The target is a bacterial metal-dependent hydrolase.

Target sequence: MRTVGHIITSAGVSCASYYVYRSRKAALASFLVGFLIDLDHIFDYVRAHGWKFNWVMFKEASHENYSGKLYLPLHSYELLALFFLLFKGKSRQPYRVGITVSILTHLLLDQRCNPSRKVGTYFLASRIRKRFNANQILHPDYRTASHNHSHQRKHKH

Starting binder sequence: DAEIFALRSRLRYHLGDADSLKEYADSDDDDDPEEDREFAKIRLAGVRRLVEDIRYELEALEPQ

In silico complex, binder last:
Amino acid sequence: MRTVGHIITSAGVSCASYYVYRSRKAALASFLVGFLIDLDHIFDYVRAHGWKFNWVMFKEASHENYSGKLYLPLHSYELLALFFLLFKGKSRQPYRVGITVSILTHLLLDQRCNPSRKVGTYFLASRIRKRFNANQILHPDYRTASHNHSHQRKHKH
Amino acid sequence: DAEIFALRSRLRYHLGDADSLKEYADSDDDDDPEEDREFAKIRLAGVRRLVEDIRYELEALEPQ
């Protein structure tokens, strides 16, 4: 699912959070985390290529395969469950529920809308068991793989 | 210099991808069908040829 789609769904979750809890700060938090979770792609990029940012390398990594590894630490159902269980408190309840629903919605839409996702892709334990191997964590894209055998890659891309 | 930097960046990317593909192709604890591991071998061969092409281009541009 593209970033615009996550922004739209995050706005929907934020509105629902405000309707239930009447907290502008909690609704804003729910909105922001719903699409800012994807900033963990920067973590994967930096681990693969260091702090030297290069638009060519960043575009090459746009397939979520940062030189054979896929960490995405914020895309983890286990960490979300742990957050929900540990982030208790009367005044924290609007944030607890809003953030959890927002992130859960993001992860579920990614799995439903992106054909490269396996059932286990967003389980941290599964990624650890597979030693964060991107080609093992994601479904093979037979169209992309055949590009290397039958046709040259596009010159300017 | 910009062309050399781009080629080195592509080389690093594909070398990591080749390592990942080899590890997956050789794995025996995966839940995936065997045809996916066989497909990884095909992809690995293609990526290795691409790596060789990039190395030859770099050799032609670098004076060493």
């Amino acid at each position: 699912m593209r970033t615009v789609g996550h922004i739209i769904t995050s706005a929907g979750v934020s509105c629902a959070s405000y309707y239930v809890y009447r907290s502008r700060k909690a609704a804003l938090a729910s909105f922001l985390v719903g699409f800012l979770i994807d900033l963990d792609h920067i973590f994967d990029y930096v681990r693969a290529h260091g702090w030297k940012f290069n638009w060519v390398m960043f575009k090459e990594a746009s397939h979520e395969n940062y030189s054979g590894k896929l960490y995405l630490p914020l895309h983890s159902y286990e960490l979300l469950a742990l957050f929900f269980l540990l982030f208790k408190g009367k005044s924290r309840q609007p944030y607890r529920v809003g953030i959890t629903v927002s992130i859960l919605t993001h992860l579920l839409l990614d799995q439903r809308c992106n054909p490269s996702r396996k059932v286990g892709t967003y389980f941290l334990a599964s990624r650890i068991r597979k030693r964060f191997n991107a080609n093992q964590i994601l479904h093979p894209d037979y169209r992309t793989a055949s590009h290397n055998h039958s046709h040259q890659r596009k010159h300017k891309h | 210099d910009a062309e050399i930097f781009a080629l080195r960046s592509r080389l690093r990317y594909h070398l990591g991808d080749a390592d990942s593909l080899k590890e997956y192709a050789d794995s025996d604890d995966d839940d995936d069908p065997e045809e996916d591991r066989e497909f990884a071998k095909i992809r690995l061969a293609g990526v290795r040829r691409l790596v060789e092409d990039i190395r030859y281009e770099l050799e032609a541009l670098e004076p060493q």

All structures and effects on binding described here are computed predictions, not measured results.

The first trial changes the binder's Ser20 to Thr and Leu50 to Gln. Ser20, in helix 1, hydrogen bonds to the target's Asn133, Asn135 and Gly68 backbone, while Leu50, in helix 2, only grazes target Arg153. The predicted change in binding is a large decrease. No reliable pose emerges, perhaps because threonine's extra methyl group crowds a closely fitted site, although Gln50 may contribute. The starting design remains the parent sequence, the best so far, on which the next mutations are made.

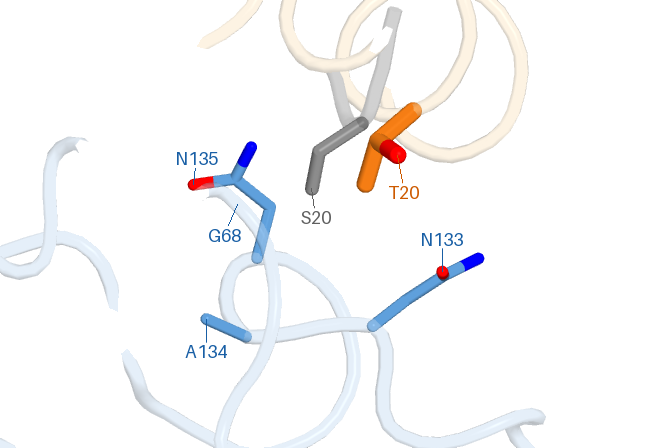
Ser20 to Thr near target Gly68, Asn133 and Asn135, with the old side chain gray, the new one orange and target residues blue. In every panel, a dashed line is a polar contact in that particular model; the text counts only contacts that most of the models share.

The second trial changes Arg49 to Lys and Leu50 to Val, in helix 2, where the old residues brush the target's His149 and Arg153, respectively. With these mutations, engagement with the target will likely be preserved. Neither new residue makes a lasting contact, suggesting that the original ones add little. The parent sequence is kept.

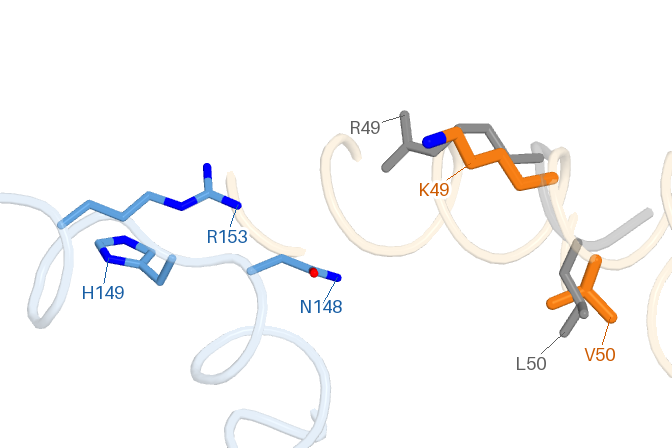
Arg49 to Lys and Leu50 to Val, with target Asn148, His149 and Arg153.

The third trial changes Ser20 to Asp and Leu21 to Phe. Beside the serine's hydrogen bonds, Leu21 rests against target Asn135. Much weaker binding is computed, and the pair is discarded. The model cannot place this binder with confidence. Both side chains grow and one gains a charge, so either could disrupt the fit around that asparagine.

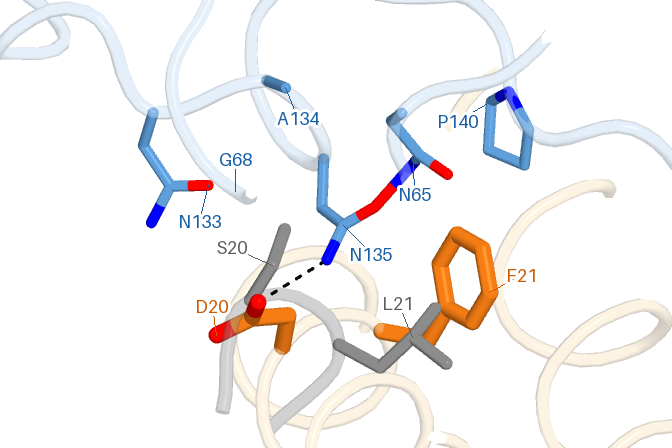
Ser20 to Asp and Leu21 to Phe, with target Gly68, Asn133 and Asn135.

The fourth trial changes Tyr24 to Ile and Phe39 to Leu. Tyr24, in helix 1, lies against the target's Asn135 and Gln136; Phe39, in helix 2, covers target Pro140, Tyr142 and Ala145. The prediction is a decrease in binding, so the parent sequence stands. The pose is uncertain, but flat rings plausibly cover these surfaces better than branched aliphatic groups do.

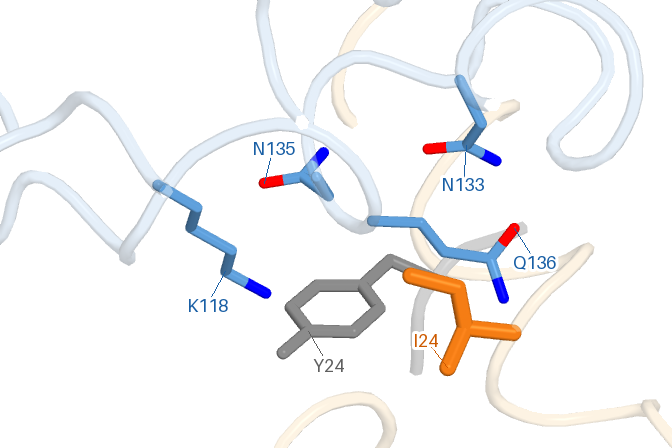
Tyr24 to Ile, with target Asn135 and Gln136.

The fifth trial changes Glu23 to Ser and Asp36 to Val. Glu23, in helix 1, forms a salt bridge with target Arg131 and a hydrogen bond with target Asn133. Asp36, in helix 2, touches the target's Pro140 and hydrogen bonds to its Tyr142. Engagement is expected to be severely impaired, and neither mutation is kept. No dependable pose remains, possibly because serine is too short and valine too nonpolar to replace the carboxylates.

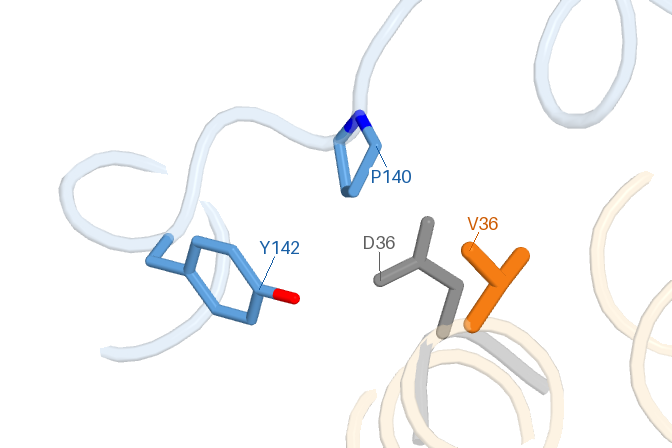
Asp36 to Val, laid onto the parent's pose, with target Pro140 and Tyr142.

The sixth trial changes Ala2 to Pro and Arg12 to Ile, both in helix 1. Ala2 has no regular partner, and Arg12 makes a backbone hydrogen bond with target Ser67. The computed result is tighter binding, and this variant becomes the parent sequence. Ile12 now packs against target His49 and the binder's Tyr13 against target Tyr66, while the binder's Asp17 loses a hydrogen bond to target Asn65. The added nonpolar packing may explain the gain, though Pro2, which makes no steady contact, could help by starting the helix.

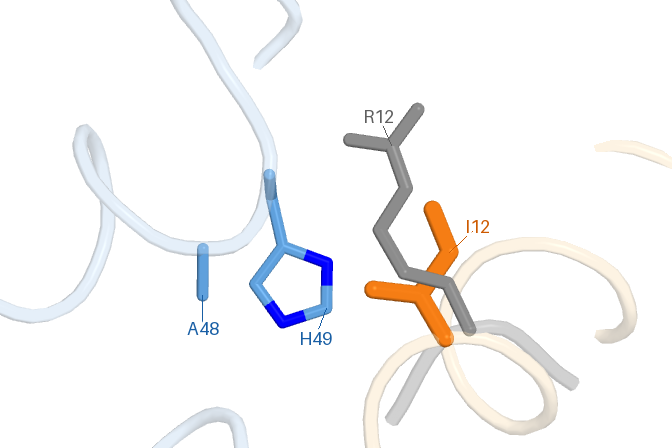
Arg12 to Ile, with target Ala48 and His49.

The seventh trial changes Glu23 to Arg and Phe39 to Asn. These residues meet the target's Arg131 and Asn133, and its Pro140 and Tyr142, respectively. Predicted binding falls sharply, and the parent sequence is retained. There is no trustworthy pose, but the mutations would put a positive charge beside the target's arginine and remove a packing ring, either of which could be costly.

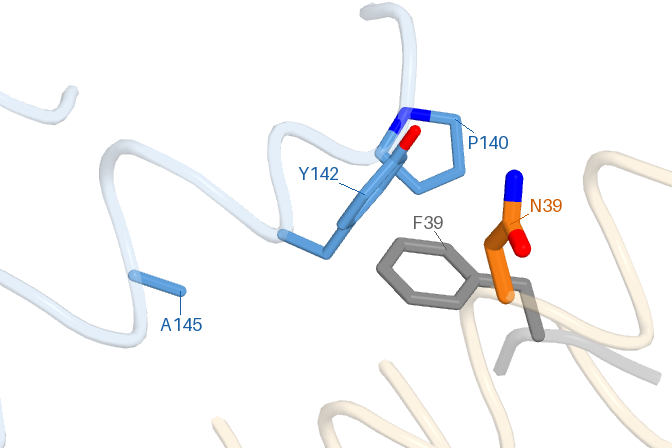
Phe39 to Asn, with target Pro140, Tyr142 and Ala145.

The eighth trial changes Asp17 to Ile and Leu50 to Phe. Asp17, in helix 1, hydrogen bonds to target Asn135, whereas Leu50 now has no steady partner. A binder carrying both will likely engage far less well, so they are dropped. Its placement is unresolved. Isoleucine's side chain cannot hydrogen bond, which offers one explanation, but the bulkier Phe50 is not ruled out.

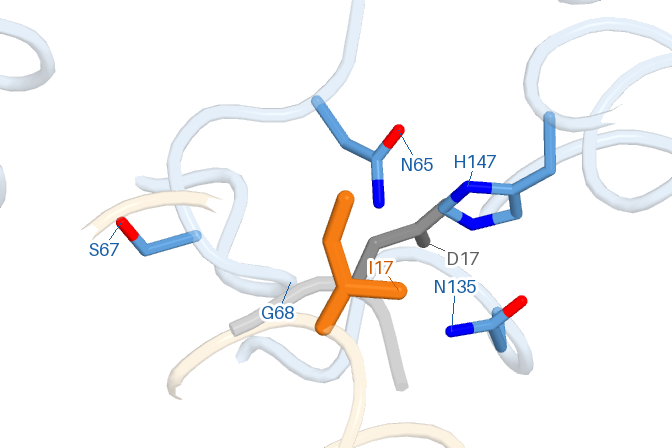
Asp17 to Ile, with target Asn65, Gly68 and Asn135.

The ninth trial changes Phe39 to Ile and Leu50 to Tyr, replacing the ring on target Pro140 and Tyr142 and a leucine with no regular contact. Binding is computed to be weaker, and the parent sequence stays. The binder shifts: Ile39 only skims target Pro140, Tyr50 lies against target His147 and His151, and the binder's Arg43 hydrogen bonds to the backbone of target Arg143. These new contacts apparently do not make up for the lost packing.

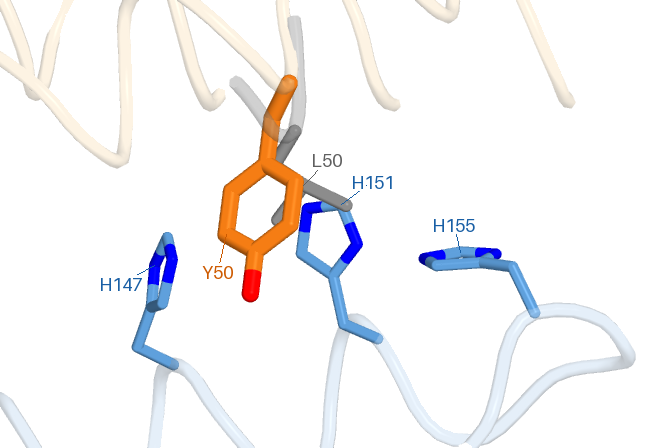
Leu50 to Tyr, with target His147, His151 and His155.

The tenth trial changes Ser27 to Thr and Phe39 to Tyr. Ser27, in the binder's loop, has no lasting contact, and Phe39 sits on target Pro140 and Tyr142. The predicted effect is an increase in binding, and both mutations enter the parent sequence. Tyr39 keeps that packing and reaches target Asp141, Thr27 grazes target Gln136, and the binder's Glu35 and Asp36 gain salt bridges to target Arg143. Since Leu, Asn and Ile at position 39 all accompany losses, an aromatic ring seems preferred, although the gain cannot be assigned to Tyr39 alone.

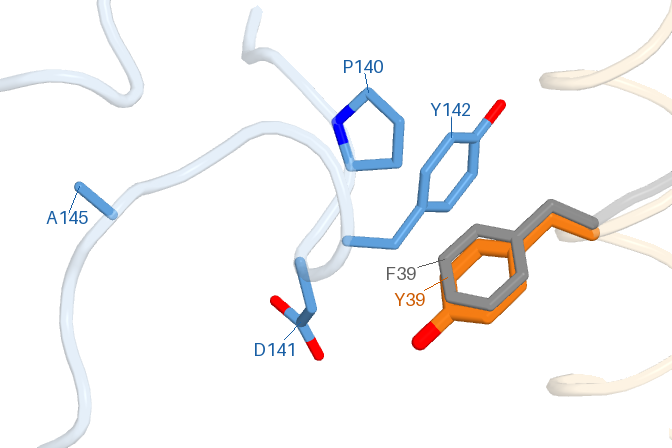
Phe39 to Tyr, with target Pro140, Asp141 and Tyr142.

The eleventh trial changes Gly16 to Arg and Glu23 to Pro, in helix 1. Gly16 lightly touches the target's Ser67 and Gly68, and Glu23 pairs with its Arg131. Engagement will likely be greatly impaired, so neither is adopted. No convincing pose is found. Arginine may not fit where glycine sat, and proline both removes the charge and tends to break a helix.

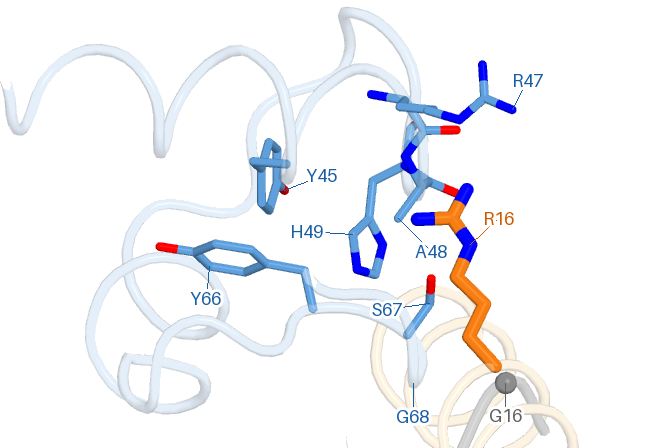
Gly16 to Arg, laid onto the parent's pose, with target Tyr66, Ser67 and Gly68.

The twelfth trial changes Leu21 to Ile and Glu35 to Tyr. Leu21 contacts target Asn135, and Glu35, in helix 2, forms a salt bridge with target Arg143. The calculation gives far weaker binding, leaving the parent sequence in place. Without a reliable pose the cause is unclear, but branching near the backbone at position 21 or a bulky ring at 35 could spoil the fit.

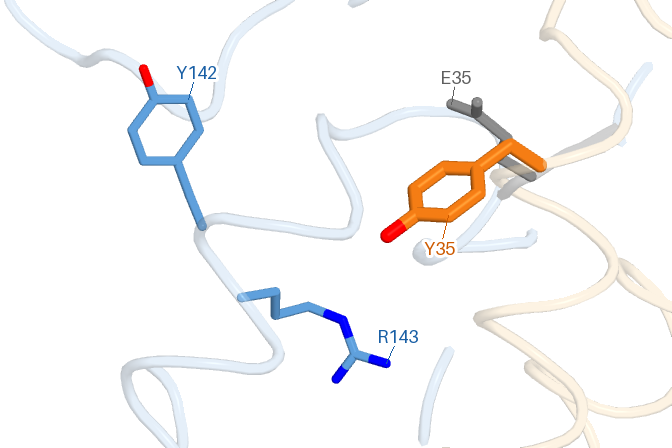
Glu35 to Tyr, with target Tyr142 and Arg143.

The thirteenth trial changes Ser9 to Thr and Glu23 to Tyr. Ser9, in helix 1, hydrogen bonds to target Asn54 and nestles against target Met57; Glu23 holds the target's Arg131 and Asn133. A large decrease in binding is predicted, and the pair is rejected. The binder has no well-defined placement. Loss of the salt bridge is again a plausible cause, possibly compounded by crowding from Thr9.

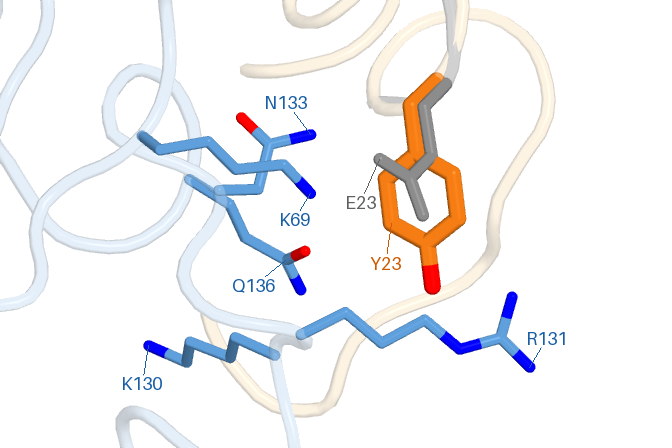
Glu23 to Tyr, laid onto the parent's pose, with target Arg131 and Asn133.

The fourteenth trial changes Glu35 to Gln and Arg43 to Glu, in helix 2. Glu35 pairs with target Arg143, while Arg43 at this stage only brushes target Asn135 and Asp141. Engagement is expected to be about the same, and the parent sequence is unchanged. Gln35 loses the salt bridge and Glu43 keeps the light contacts, while the binder's Ile12 gains a backbone hydrogen bond with target Ser67 and its Asp17 bonds to target Asn65. The bridge thus seems dispensable or compensated, so its loss alone probably does not explain the twelfth trial.

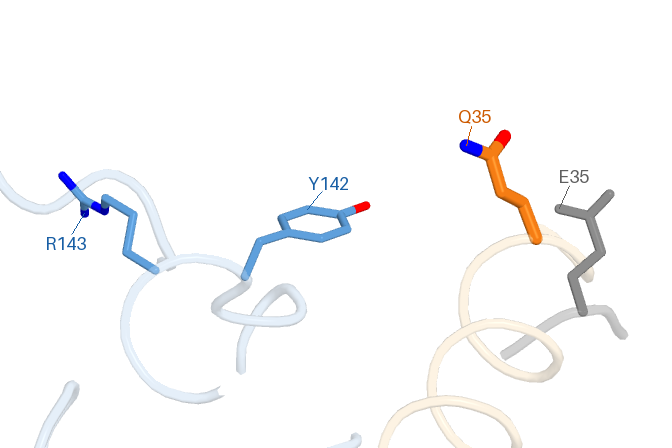
Glu35 to Gln, with target Tyr142 and Arg143.

The fifteenth trial changes Asp17 to Asn and Pro63 to Ala. Asp17 hydrogen bonds to target Asn135, and Pro63, at the end of helix 2, has no steady partner. Tighter binding is computed, making this the parent sequence. Asn17 keeps the hydrogen bond and Ala63 gains no contact, so the contacts do not explain the improvement. A neutral amide may be easier to bury than a carboxylate, or alanine may steady the helix.

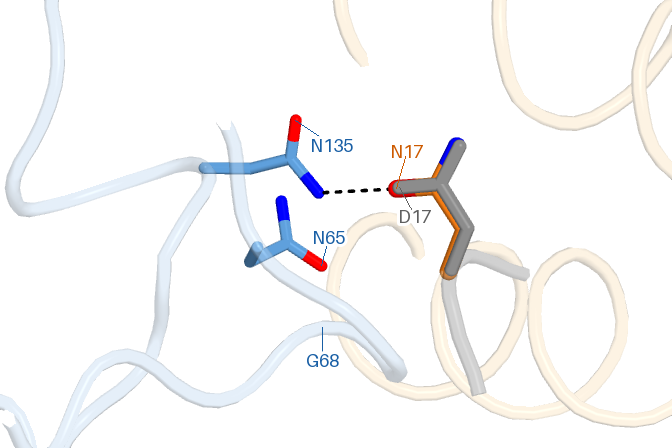
Asp17 to Asn, with target Asn65, Gly68 and Asn135.

The sixteenth trial changes Asn17 to Glu and Glu23 to Asp, at the contacts with target Asn135 and with target Arg131 and Asn133. Predicted binding drops steeply, and both mutations are set aside. No pose is reliable. Glu17 is longer and charged, whereas Asp23 retains its charge but may fall short of its partners, so reach could matter at either site.

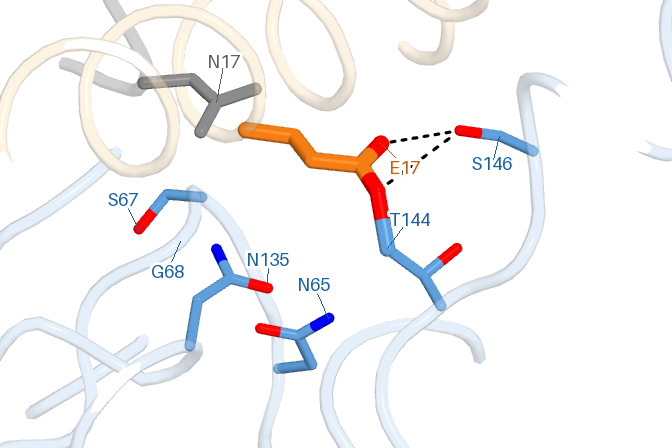
Asn17 to Glu, with target Asn65, Gly68 and Asn135.

The seventeenth trial changes Phe5 to Val and Tyr24 to Trp, at opposite ends of helix 1. Phe5 lies on the target's Lys52, Phe53 and Asn54, and Tyr24 on its Asn135 and Gln136. Engagement will likely be much poorer, so the parent sequence is retained. The pose shifts, with Trp24 extending to target His139, and the binder's Glu23 and Thr27 gaining polar contacts to target Lys69 and Arg131, respectively. However, Val5 makes no steady contact, and the binder's Ser9 and Arg10 lose their hold on target Asn54 and Met57, respectively. The start of the helix appears to loosen, whether through the smaller valine or the larger tryptophan.

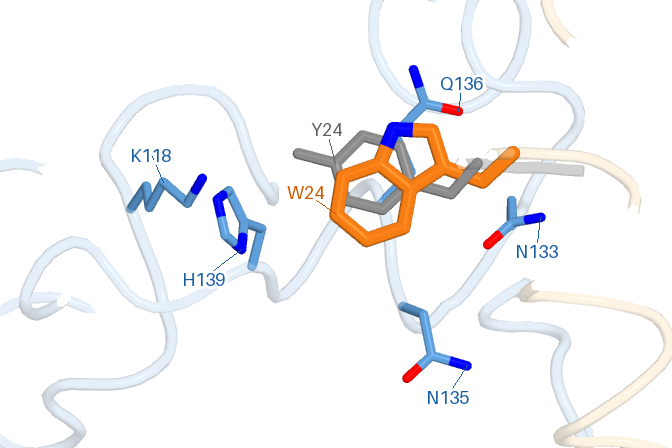
Tyr24 to Trp, with target Asn135, Gln136 and His139.

The eighteenth trial changes Tyr13 to Leu and Leu50 to Ala. Tyr13, in helix 1, packs against the target's Met57, Asn65 and Tyr66, while Leu50 grazes target His157. Weaker binding is computed, and the mutations are not kept. Leu13 settles among target His49, Met57, Glu60 and Ala61, Ala50 has no lasting partner, and the binder's Asn17 meets target Tyr66. Meanwhile, the binder's Phe5 loses packing on target Lys52 and Phe53, and its Ser9 on target Asn54, suggesting that leucine seats the helix less well than tyrosine.

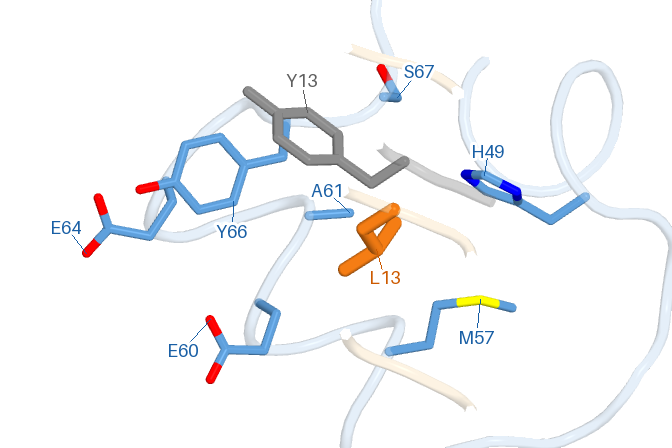
Tyr13 to Leu, with target His49, Met57, Glu60 and Tyr66.

The best design overall is that of the fifteenth trial, which carries Ala2 to Pro, Arg12 to Ile, Asp17 to Asn, Ser27 to Thr, Phe39 to Tyr and Pro63 to Ala. It is predicted to bind far better than the starting design, with a confidently modelled interface.

Final binder sequence: DPEIFALRSRLIYHLGNADSLKEYADTDDDDDPEEDREYAKIRLAGVRRLVEDIRYELEALEAQ

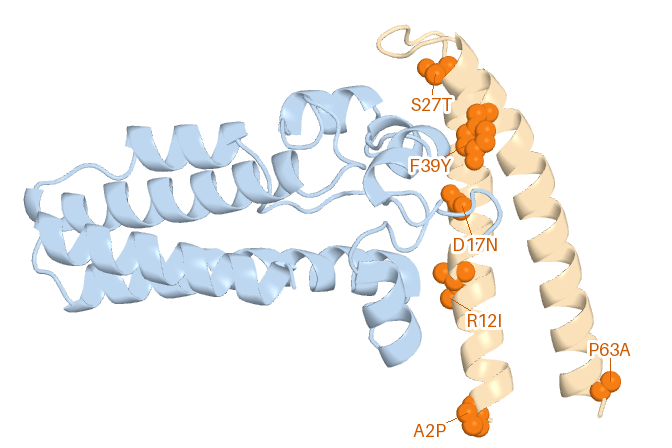
The final complex, with the target pale blue, the binder pale orange and side chains that differ from the start as orange spheres.

Because the mutations come in pairs, preferences at single positions are inferences. Along helix 1, the predictions favor aromatic Phe5 on the target's Lys52 to Asn54, Tyr13 on its Met57 and Tyr66, and nonpolar Ile12 on its His49, supported by small Ser9 at target Asn54 and Arg10 paired with target Glu60. Around the target's Asn133 and Asn135, they favor short hydrogen-bonding side chains, the binder's Asn17 and Ser20, with Leu21 and Tyr24 packed alongside and full-length Glu23 reaching target Arg131. Beyond this helix, they favor an aromatic residue at binder position 39 on target Pro140 and Tyr142, with acidic Asp32 and Asp36 facing target Lys118 and Arg143. Binder positions 35, 43, 49 and 50 accept at least some substitutions. The changes to avoid, on these predictions, are replacing Glu23, enlarging Ser20, placing a long or nonpolar side chain at 17, and trading the interface's aromatic rings for smaller groups.